# A nanobody against a viral GroES co-chaperonin

The nanobody covered a patch of strands and loops on a viral GroES co-chaperonin, from the N-terminal segment across a largely hydrophobic surface to a cluster of charged side chains. All structures and outcomes here came from a structural model and remain unverified predictions.

Target sequence: MKQFKPIGDRVLVQEFEVEQDKKTASGIIIPSTAAAEDIKMGKVVAVGPGLYTQNGVLIPMTVTVGDEVALPPYSQAQEVKVGDETYTLYRESELLGTFHETND

Starting nanobody: QVQLQESGGGLVQPGGSLRLSCAASGRIPSMFLASWFRQAPGKEREFVAVATPGGALTFYADSVQGRFTVSRDDAKNTVYLQMNSLKPEDTAVYYCAINNIYRTGSGYDYWGQGTQVTVSA

Backbone model:
Amino acid sequence: MKQFKPIGDRVLVQEFEVEQDKKTASGIIIPSTAAAEDIKMGKVVAVGPGLYTQNGVLIPMTVTVGDEVALPPYSQAQEVKVGDETYTLYRESELLGTFHETND
Amino acid sequence: QVQLQESGGGLVQPGGSLRLSCAASGRIPSMFLASWFRQAPGKEREFVAVATPGGALTFYADSVQGRFTVSRDDAKNTVYLQMNSLKPEDTAVYYCAINNIYRTGSGYDYWGQGTQVTVSA
């Protein structure tokens, strides 16, 4: 097992794959181009400590491990491959947002 | 639905070691984050460690880095936490949790009932 510890404000994300063509409940096939407007998503698997100001004050991370995040559609994020799994490294500022379910 | 059962907690002297186990049963997701959290009395629950699917990567909270090791045996549906060089600050109830990677939403889908770890001088 490898340990991974992001530096600064970096966030390691496991991205979801976009499924090809989907069917509606009636069996009608939705082409993948019609589904291309779906926001790219992933799960946070590691977070860095944050960034320091010029005065040495830590700006802490706002995302945590287990968060589902929306990702920019086209980014220069670096891929990290470990075994058969691929992860993508983002700056926290590049993330579009997090999703939270309302629990009662 | 998934049930998680932790074991291996107890009383230990500072500098000692414990190994926690978390047995998962039921309809276990094919792709999940396996994590440990802990909660000391009067404090908020905090993240301890995570292992990604197949144990490819691990990540730790700064407070336990280098002392704790998370691992998983997917054939046995069991998650482990090896805790070495224990300190009184590690005293807490330890929880195992699973996040289904492909399920929408932040947070963890399933939690165990917890196992007490007490490190007394």

Residues are numbered sequentially along each chain, not by an antibody scheme. At the start, the binder's CDR2 loop lay along target Lys2 to Phe4 and reached Val65, Val82 and Tyr87, while CDR3 lay by target Lys43, Gly66 and Glu68. Each round edited the binder's best design so far, called the reference.

## Round 1

Asn99 to Leu, in CDR3, was predicted to make the binder associate more readily with the target. Asn99 had hydrogen-bonded to target Lys43 and the Gly66 backbone, whereas leucine packed against both residues. Lysine has a long hydrocarbon stem, which may suit a nonpolar neighbor. The edit was carried forward.

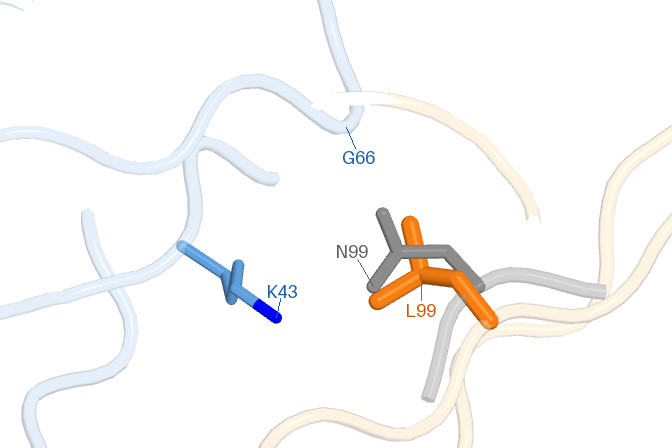
Asn99 to Leu beside target Lys43 and Gly66, with the old side chain gray, the new one orange and target residues blue. Dashes in these pictures mark polar contacts in a single prediction; the description keeps to bonds found in a majority of the models.

## Round 2

Ala56 to Phe, in CDR2, left a weaker predicted binder. The ring kept alanine's backbone hydrogen bond to target Lys2 and its contact with Val82, and also reached Gly83. Elsewhere, despite new CDR3 contacts, binder Leu33 and Thr52 left target Val45, and Leu99 left target Lys43. Accommodating the ring may have cost this packing. Ala56 stayed.

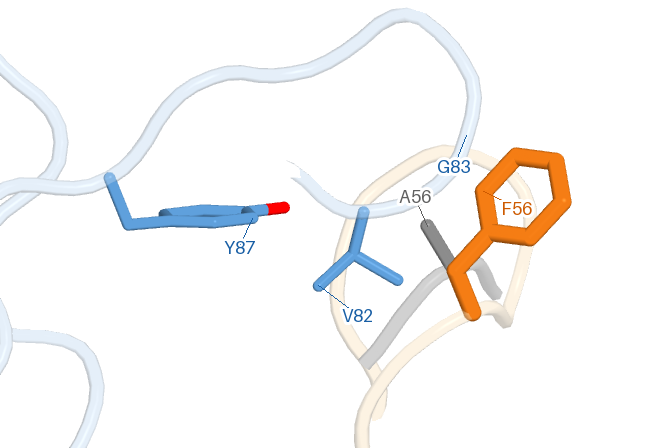
Ala56 to Phe near target Val82, Gly83 and Tyr87.

## Round 3

With Leu99 to Arg, Arg103 to Lys, Thr104 to Arg and Gly107 to Asn applied in CDR3, predicted binding was greatly reduced. The model could not place this variant reliably. Arg99 might have repelled target Lys43, and Asn107 might have strained a backbone that had bonded to target Gly66, but neither edit was isolated. The reference stood.

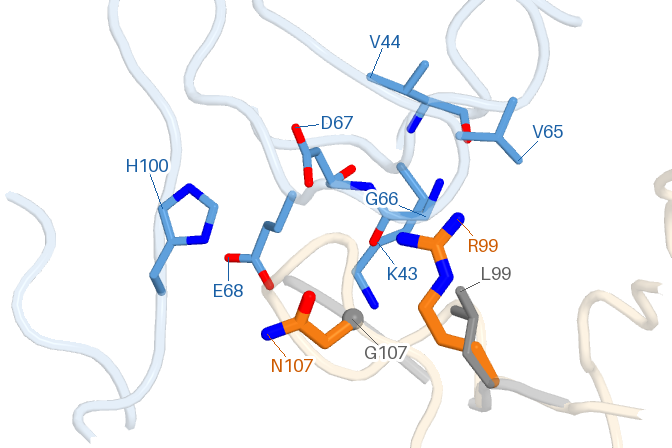
Leu99 to Arg and Gly107 to Asn, overlaid on the earlier pose near target Lys43, Gly66 and Glu68.

## Round 4

Taken on its own, Met31 to Asn in CDR1 appeared to favor binding in the model. Methionine had only grazed target Gln14 and Glu85, and asparagine made no lasting contact. However, binder Thr52 and the backbones of Gly54 and Gly55 gained hydrogen bonds to target Glu85, while Thr52 gave up target Val45 and Tyr87. The benefit was probably indirect, through CDR2. This became the reference.

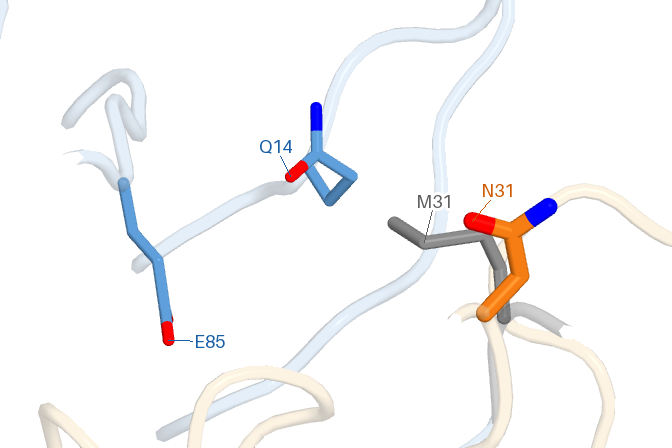
Met31 to Asn near target Gln14 and Glu85.

## Round 5

The computed effect of Thr58 to Ser in CDR2, with Leu99 to Gln, Ile101 to Phe and Thr104 to Ser in CDR3, was a large reduction in binding. No dependable pose emerged. The edits altered side chains that had packed against target Met1, Lys43, Gln14 and Val45, and their effects could not be separated. None was kept.

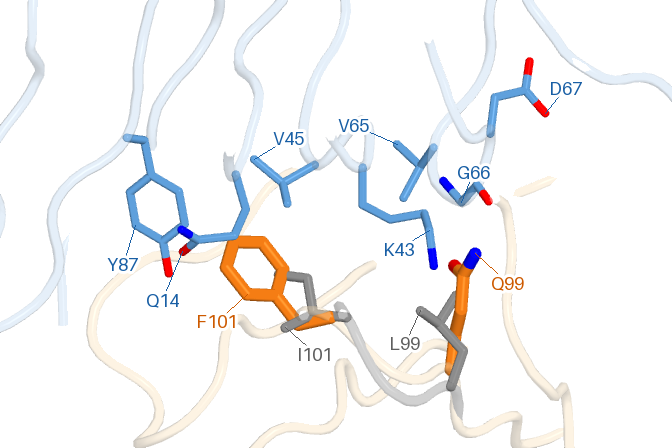
Ile101 to Phe and Leu99 to Gln, overlaid on the earlier pose near target Gln14, Lys43 and Val45.

## Round 6

The Phe59 to Val variant, edited in CDR2, was expected to bind far less strongly. The ring had covered target Pro6, Ala46, Val47 and Val65, but valine reached only Ala46. The bonds from binder Thr52, Gly54 and Gly55 to target Glu85 also disappeared. In this pose, the ring's hydrophobic coverage seemed important. Phe59 stayed.

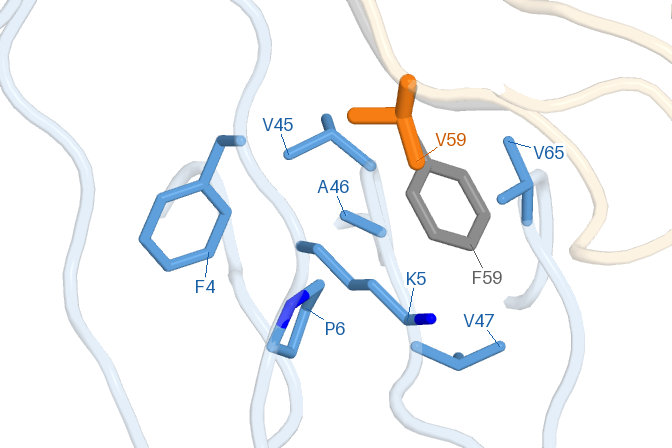
Phe59 to Val near target Pro6, Ala46, Val47 and Val65.

## Round 7

Thr104 to Ser, in CDR3, gave a variant predicted to associate less readily. Threonine had brushed target Phe16 and Glu68, and serine, a methyl group smaller, brushed only Glu68. Binder Gly55 and Ala56 also lost their hold on target Glu85, a distant change that the local contacts did not explain. Thr104 was retained.

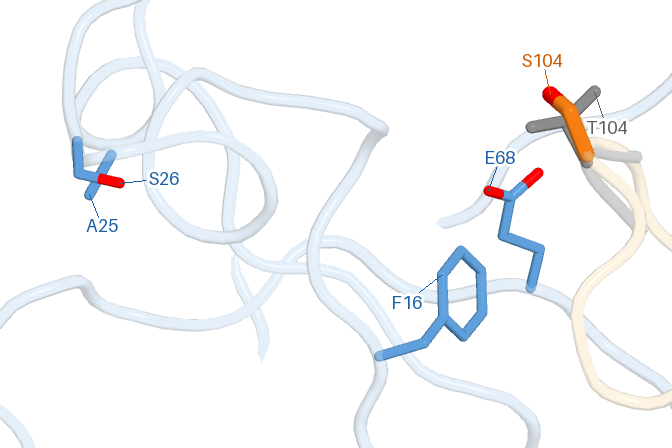
Thr104 to Ser near target Phe16 and Glu68.

## Round 8

Asn31 to Arg, Ala56 to Phe, Phe59 to Val and Asn100 to Ser, spanning all three CDRs, left a stronger predicted binder. Arg31 formed a salt bridge with target Glu85, Phe56 packed against target Val82 and Gly83, Val59 touched only target Ala46, and Ser100 kept the backbone bond to target Lys43.

The pose shifted. CDR2 lost its hydrogen bonds to target Glu85, but binder Pro53 now packed against that residue, and Arg103 settled on target Phe16 and Met41. Phe56 and Val59 had each been unfavorable alone, so their effects apparently depended on context. No single edit could be credited, and all four were carried forward.

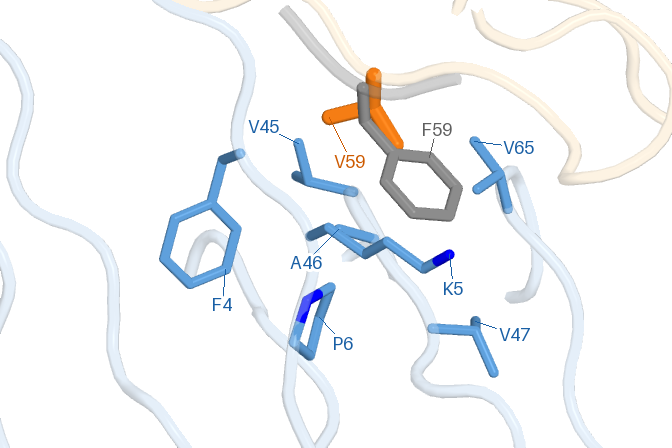
Phe59 to Val near target Pro6, Ala46, Val47 and Val65.

## Round 9

With Arg31 to Tyr, Leu57 to Tyr, Leu99 to Tyr and Ser100 to Glu applied across the CDRs, modelled binding fell sharply. The variant had no trustworthy placement. Losing the charge that paired with target Glu85, or crowding the contact between binder Leu57 and target Val82 and Tyr87, could have contributed. The reference was unchanged.

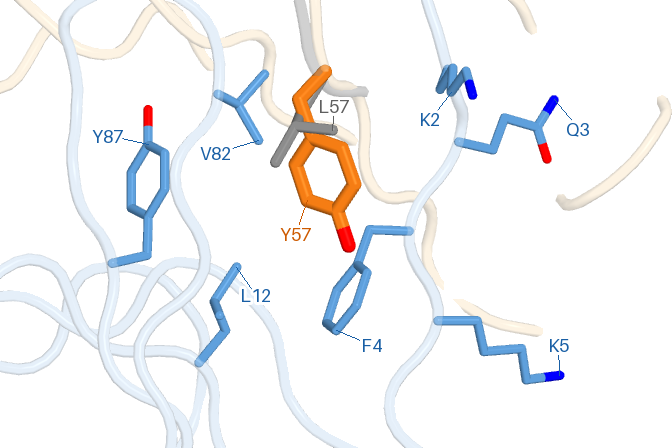
Leu57 to Tyr, overlaid on the earlier pose near target Phe4, Leu12, Val82 and Tyr87.

## Round 10

On its own, Ser100 to Asp in CDR3 appeared to disfavor predicted binding heavily, and left the pose uncertain. An acid near target Lys43 might look attractive, but serine had bonded to that lysine through its backbone. A carboxylate may have been costly to bury or may have disturbed the loop. Ser100 stayed.

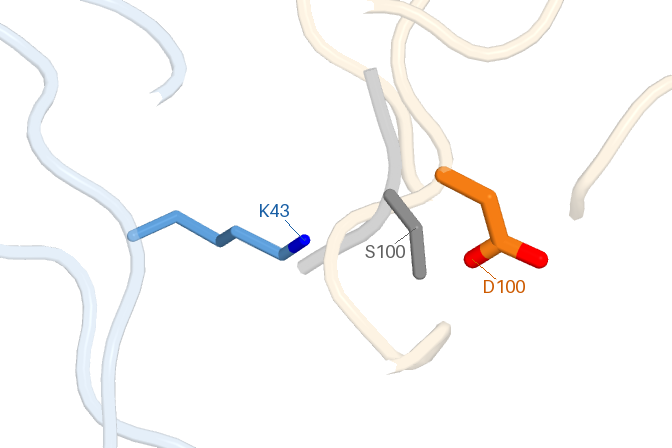
Ser100 to Asp beside target Lys43.

## Round 11

The effect of Val59 to Phe in CDR2, with Ser100 to Thr, Ile101 to Leu and Thr104 to Ser in CDR3, was a large predicted reduction in binding. Phe59 recovered its broad hydrophobic contact, Thr100 kept the backbone bond to target Lys43, and Leu101 touched both target Gln14 and Lys43. Ser104 lost threonine's hydrogen bond to target Glu68. That echoed round 7, although the other edits may have shared the cost. The added packing was not enough, and the set was dropped.

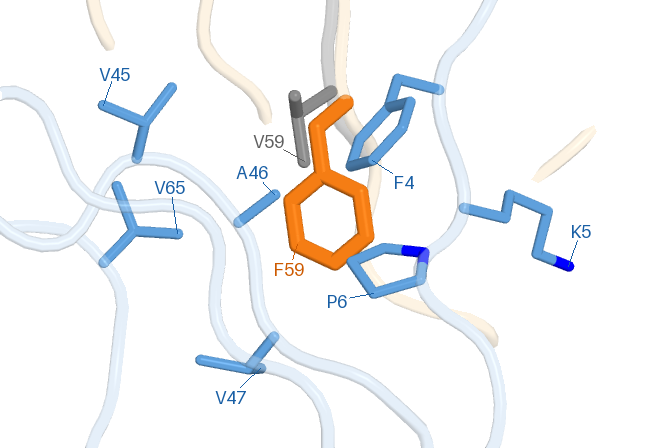
Val59 to Phe near target Lys5, Pro6, Ala46, Val47 and Val65.

## Round 12

The variant carrying Arg31 to Met, Pro53 to Ser, Ser100 to Thr and Ile101 to Ser was expected to bind much less strongly. Its position on the target was unresolved. The edits replaced the CDR1 and CDR2 partners of target Glu85 and shrank the CDR3 side chain resting on target Gln14, any of which might have mattered. The reference held.

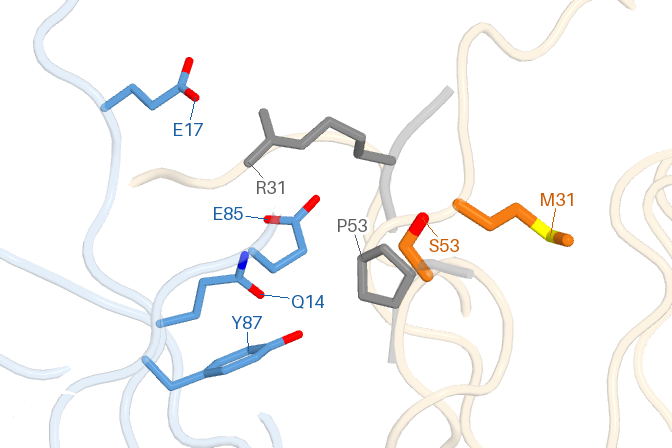
Arg31 to Met and Pro53 to Ser, overlaid on the earlier pose near target Gln14, Glu85 and Tyr87.

## Round 13

Gly55 to Lys and Leu57 to Phe in CDR2, with Leu99 to Ala and Arg103 to Ser in CDR3, gave a variant predicted to associate far less readily. No convincing complex formed in the model. Serine was probably too short to cover target Phe16 and Met41, and the bulkier CDR2 may have fitted poorly, but the cause was not isolated. None was adopted.

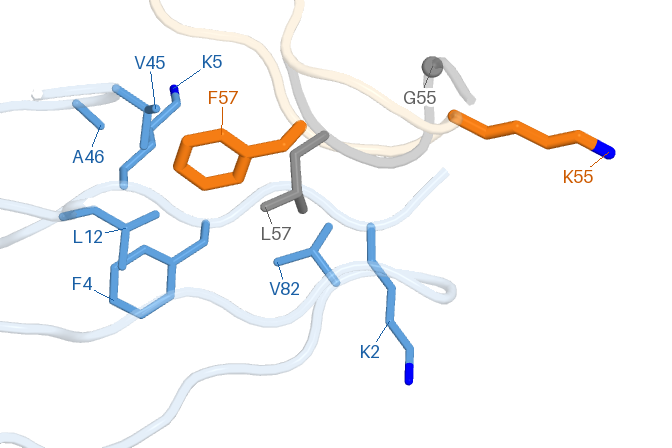
Leu57 to Phe and Gly55 to Lys near target Lys2, Phe4, Leu12 and Val82.

## Round 14

Arg103 to Lys, in CDR3, left a binder computed to be about equally good. Lysine preserved the packing on target Phe16 and Met41 and traded a hydrogen bond to the Ile39 backbone for a salt bridge with Asp38. Either long stem with a positive tip seemed to fit. The reference kept Arg103.

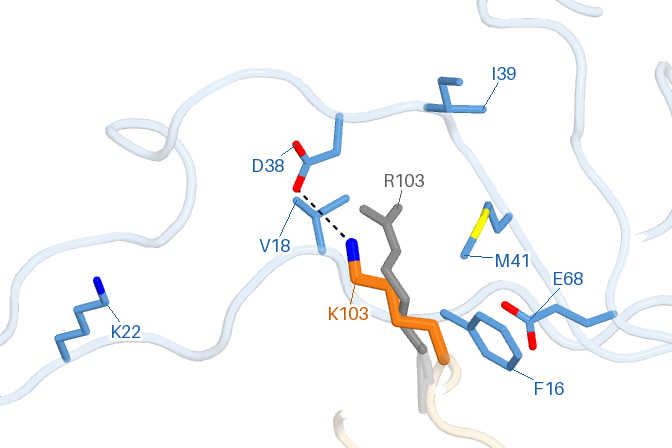
Arg103 to Lys near target Phe16, Asp38, Ile39 and Met41.

## Round 15

With Tyr102 to Ala applied in CDR3, predicted binding was reduced. Both residues only skimmed target Phe16. Neighboring Arg103 lost its packing on target Met41, although CDR2 gained contacts with target Tyr87 and Lys2. The tyrosine may have supported the loop's shape, and it was retained.

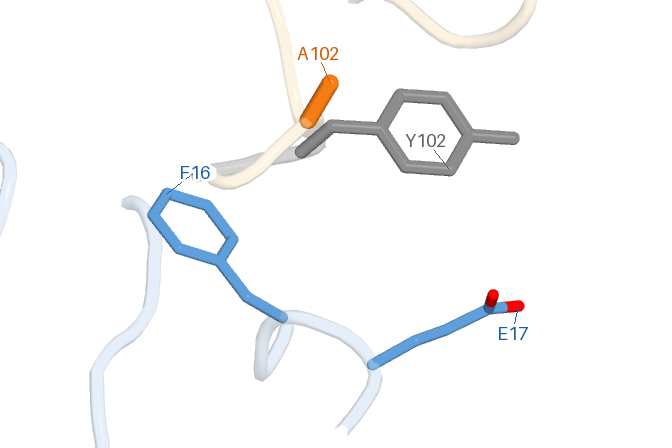
Tyr102 to Ala near target Phe16 and Glu17.

## Round 16

Taken alone, Thr58 to Met in CDR2 appeared roughly neutral for modelled binding. Both residues packed against target Met1 and made backbone hydrogen bonds with Lys2 and Phe4. Such strand-like pairing depends little on the side chain, which may explain the tolerance. Thr58 stayed.

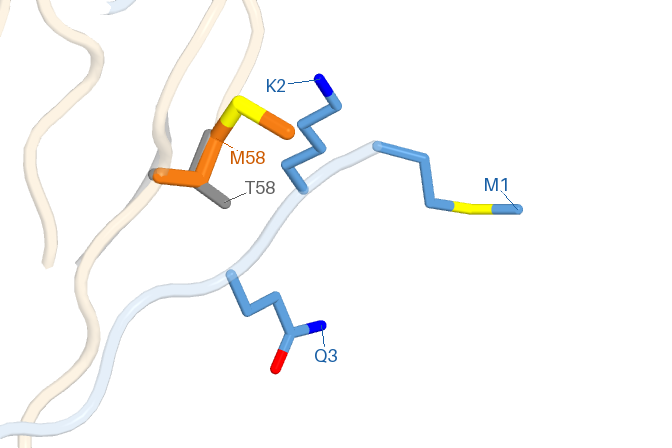
Thr58 to Met beside target Met1, Lys2 and Gln3.

## Round 17

The predicted effect of Leu99 to Phe, in CDR3, was a large reduction in binding. Leucine by now made only glancing contact with target Gly66, whereas the ring packed against both Gly66 and Lys43. However, binder Ser100 lost its backbone bond to that lysine, suggesting that the ring was too bulky. Leu99 remained.

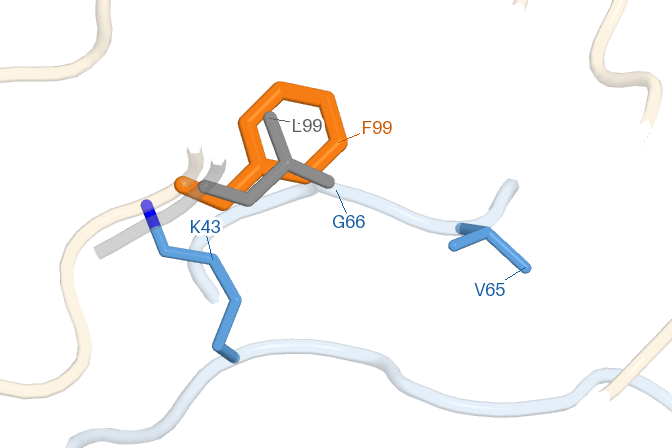
Leu99 to Phe near target Lys43, Val65 and Gly66.

## Round 18

The variant with Leu33 to Glu in CDR1 and Leu99 to Lys, Ser100 to Asn and Arg103 to Gln in CDR3 was expected to bind far less strongly. It could not be positioned with any certainty. Charges replaced leucines near target Val45 and Gly66, a plausible but unisolated cause. The edits were discarded.

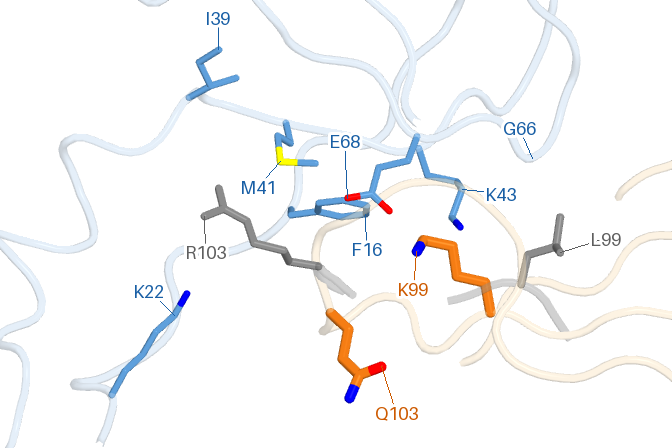
Arg103 to Gln and Leu99 to Lys, overlaid on the earlier pose near target Phe16, Met41, Lys43 and Gly66.

## The resulting design

The best design came from round 8 and carried Arg31, Phe56, Val59, Leu99 and Ser100. It was predicted to bind far better than the start, with a confidently modelled interface.

Final nanobody: QVQLQESGGGLVQPGGSLRLSCAASGRIPSRFLASWFRQAPGKEREFVAVATPGGFLTVYADSVQGRFTVSRDDAKNTVYLQMNSLKPEDTAVYYCAILSIYRTGSGYDYWGQGTQVTVSA

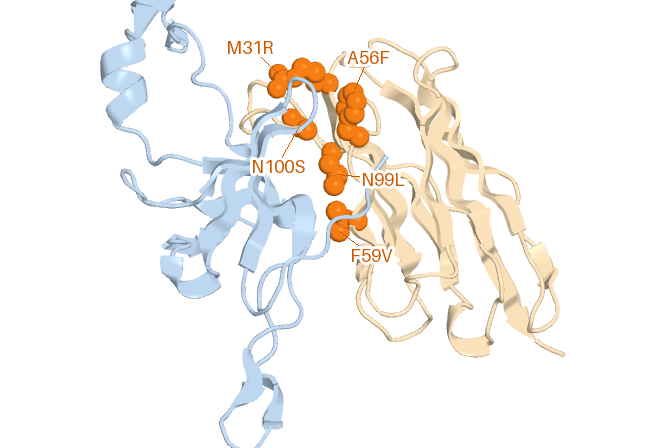
The whole final complex, with the target pale blue, the binder pale orange and side chains that differ from the start as orange spheres.

## What this target wants

The predictions favored backbone pairing from binder positions 56 and 58 to target Lys2 and Phe4, with threonine or methionine at 58. Nonpolar side chains lay alongside: binder Leu33 on target Val45, Phe47 on Val65, and Phe56 and Leu57 on Val82. Phe56 and Val59 were favored only in combination with Arg31 and Ser100.

Around this core, the favored design paired opposite charges: binder Arg31 with target Glu85, Asp62 with Lys5, and Asp109 with Lys43. In CDR3, the predictions favored a medium-sized nonpolar residue at 99, a backbone bond from 100 to target Lys43, tyrosine at 102, a long basic residue at 103 across target Phe16 and Met41, and threonine at 104 near target Glu68.

They argued against phenylalanine at 99, aspartate at 100, and trimming 102 or 104, where even side chains with little target contact seemed to matter.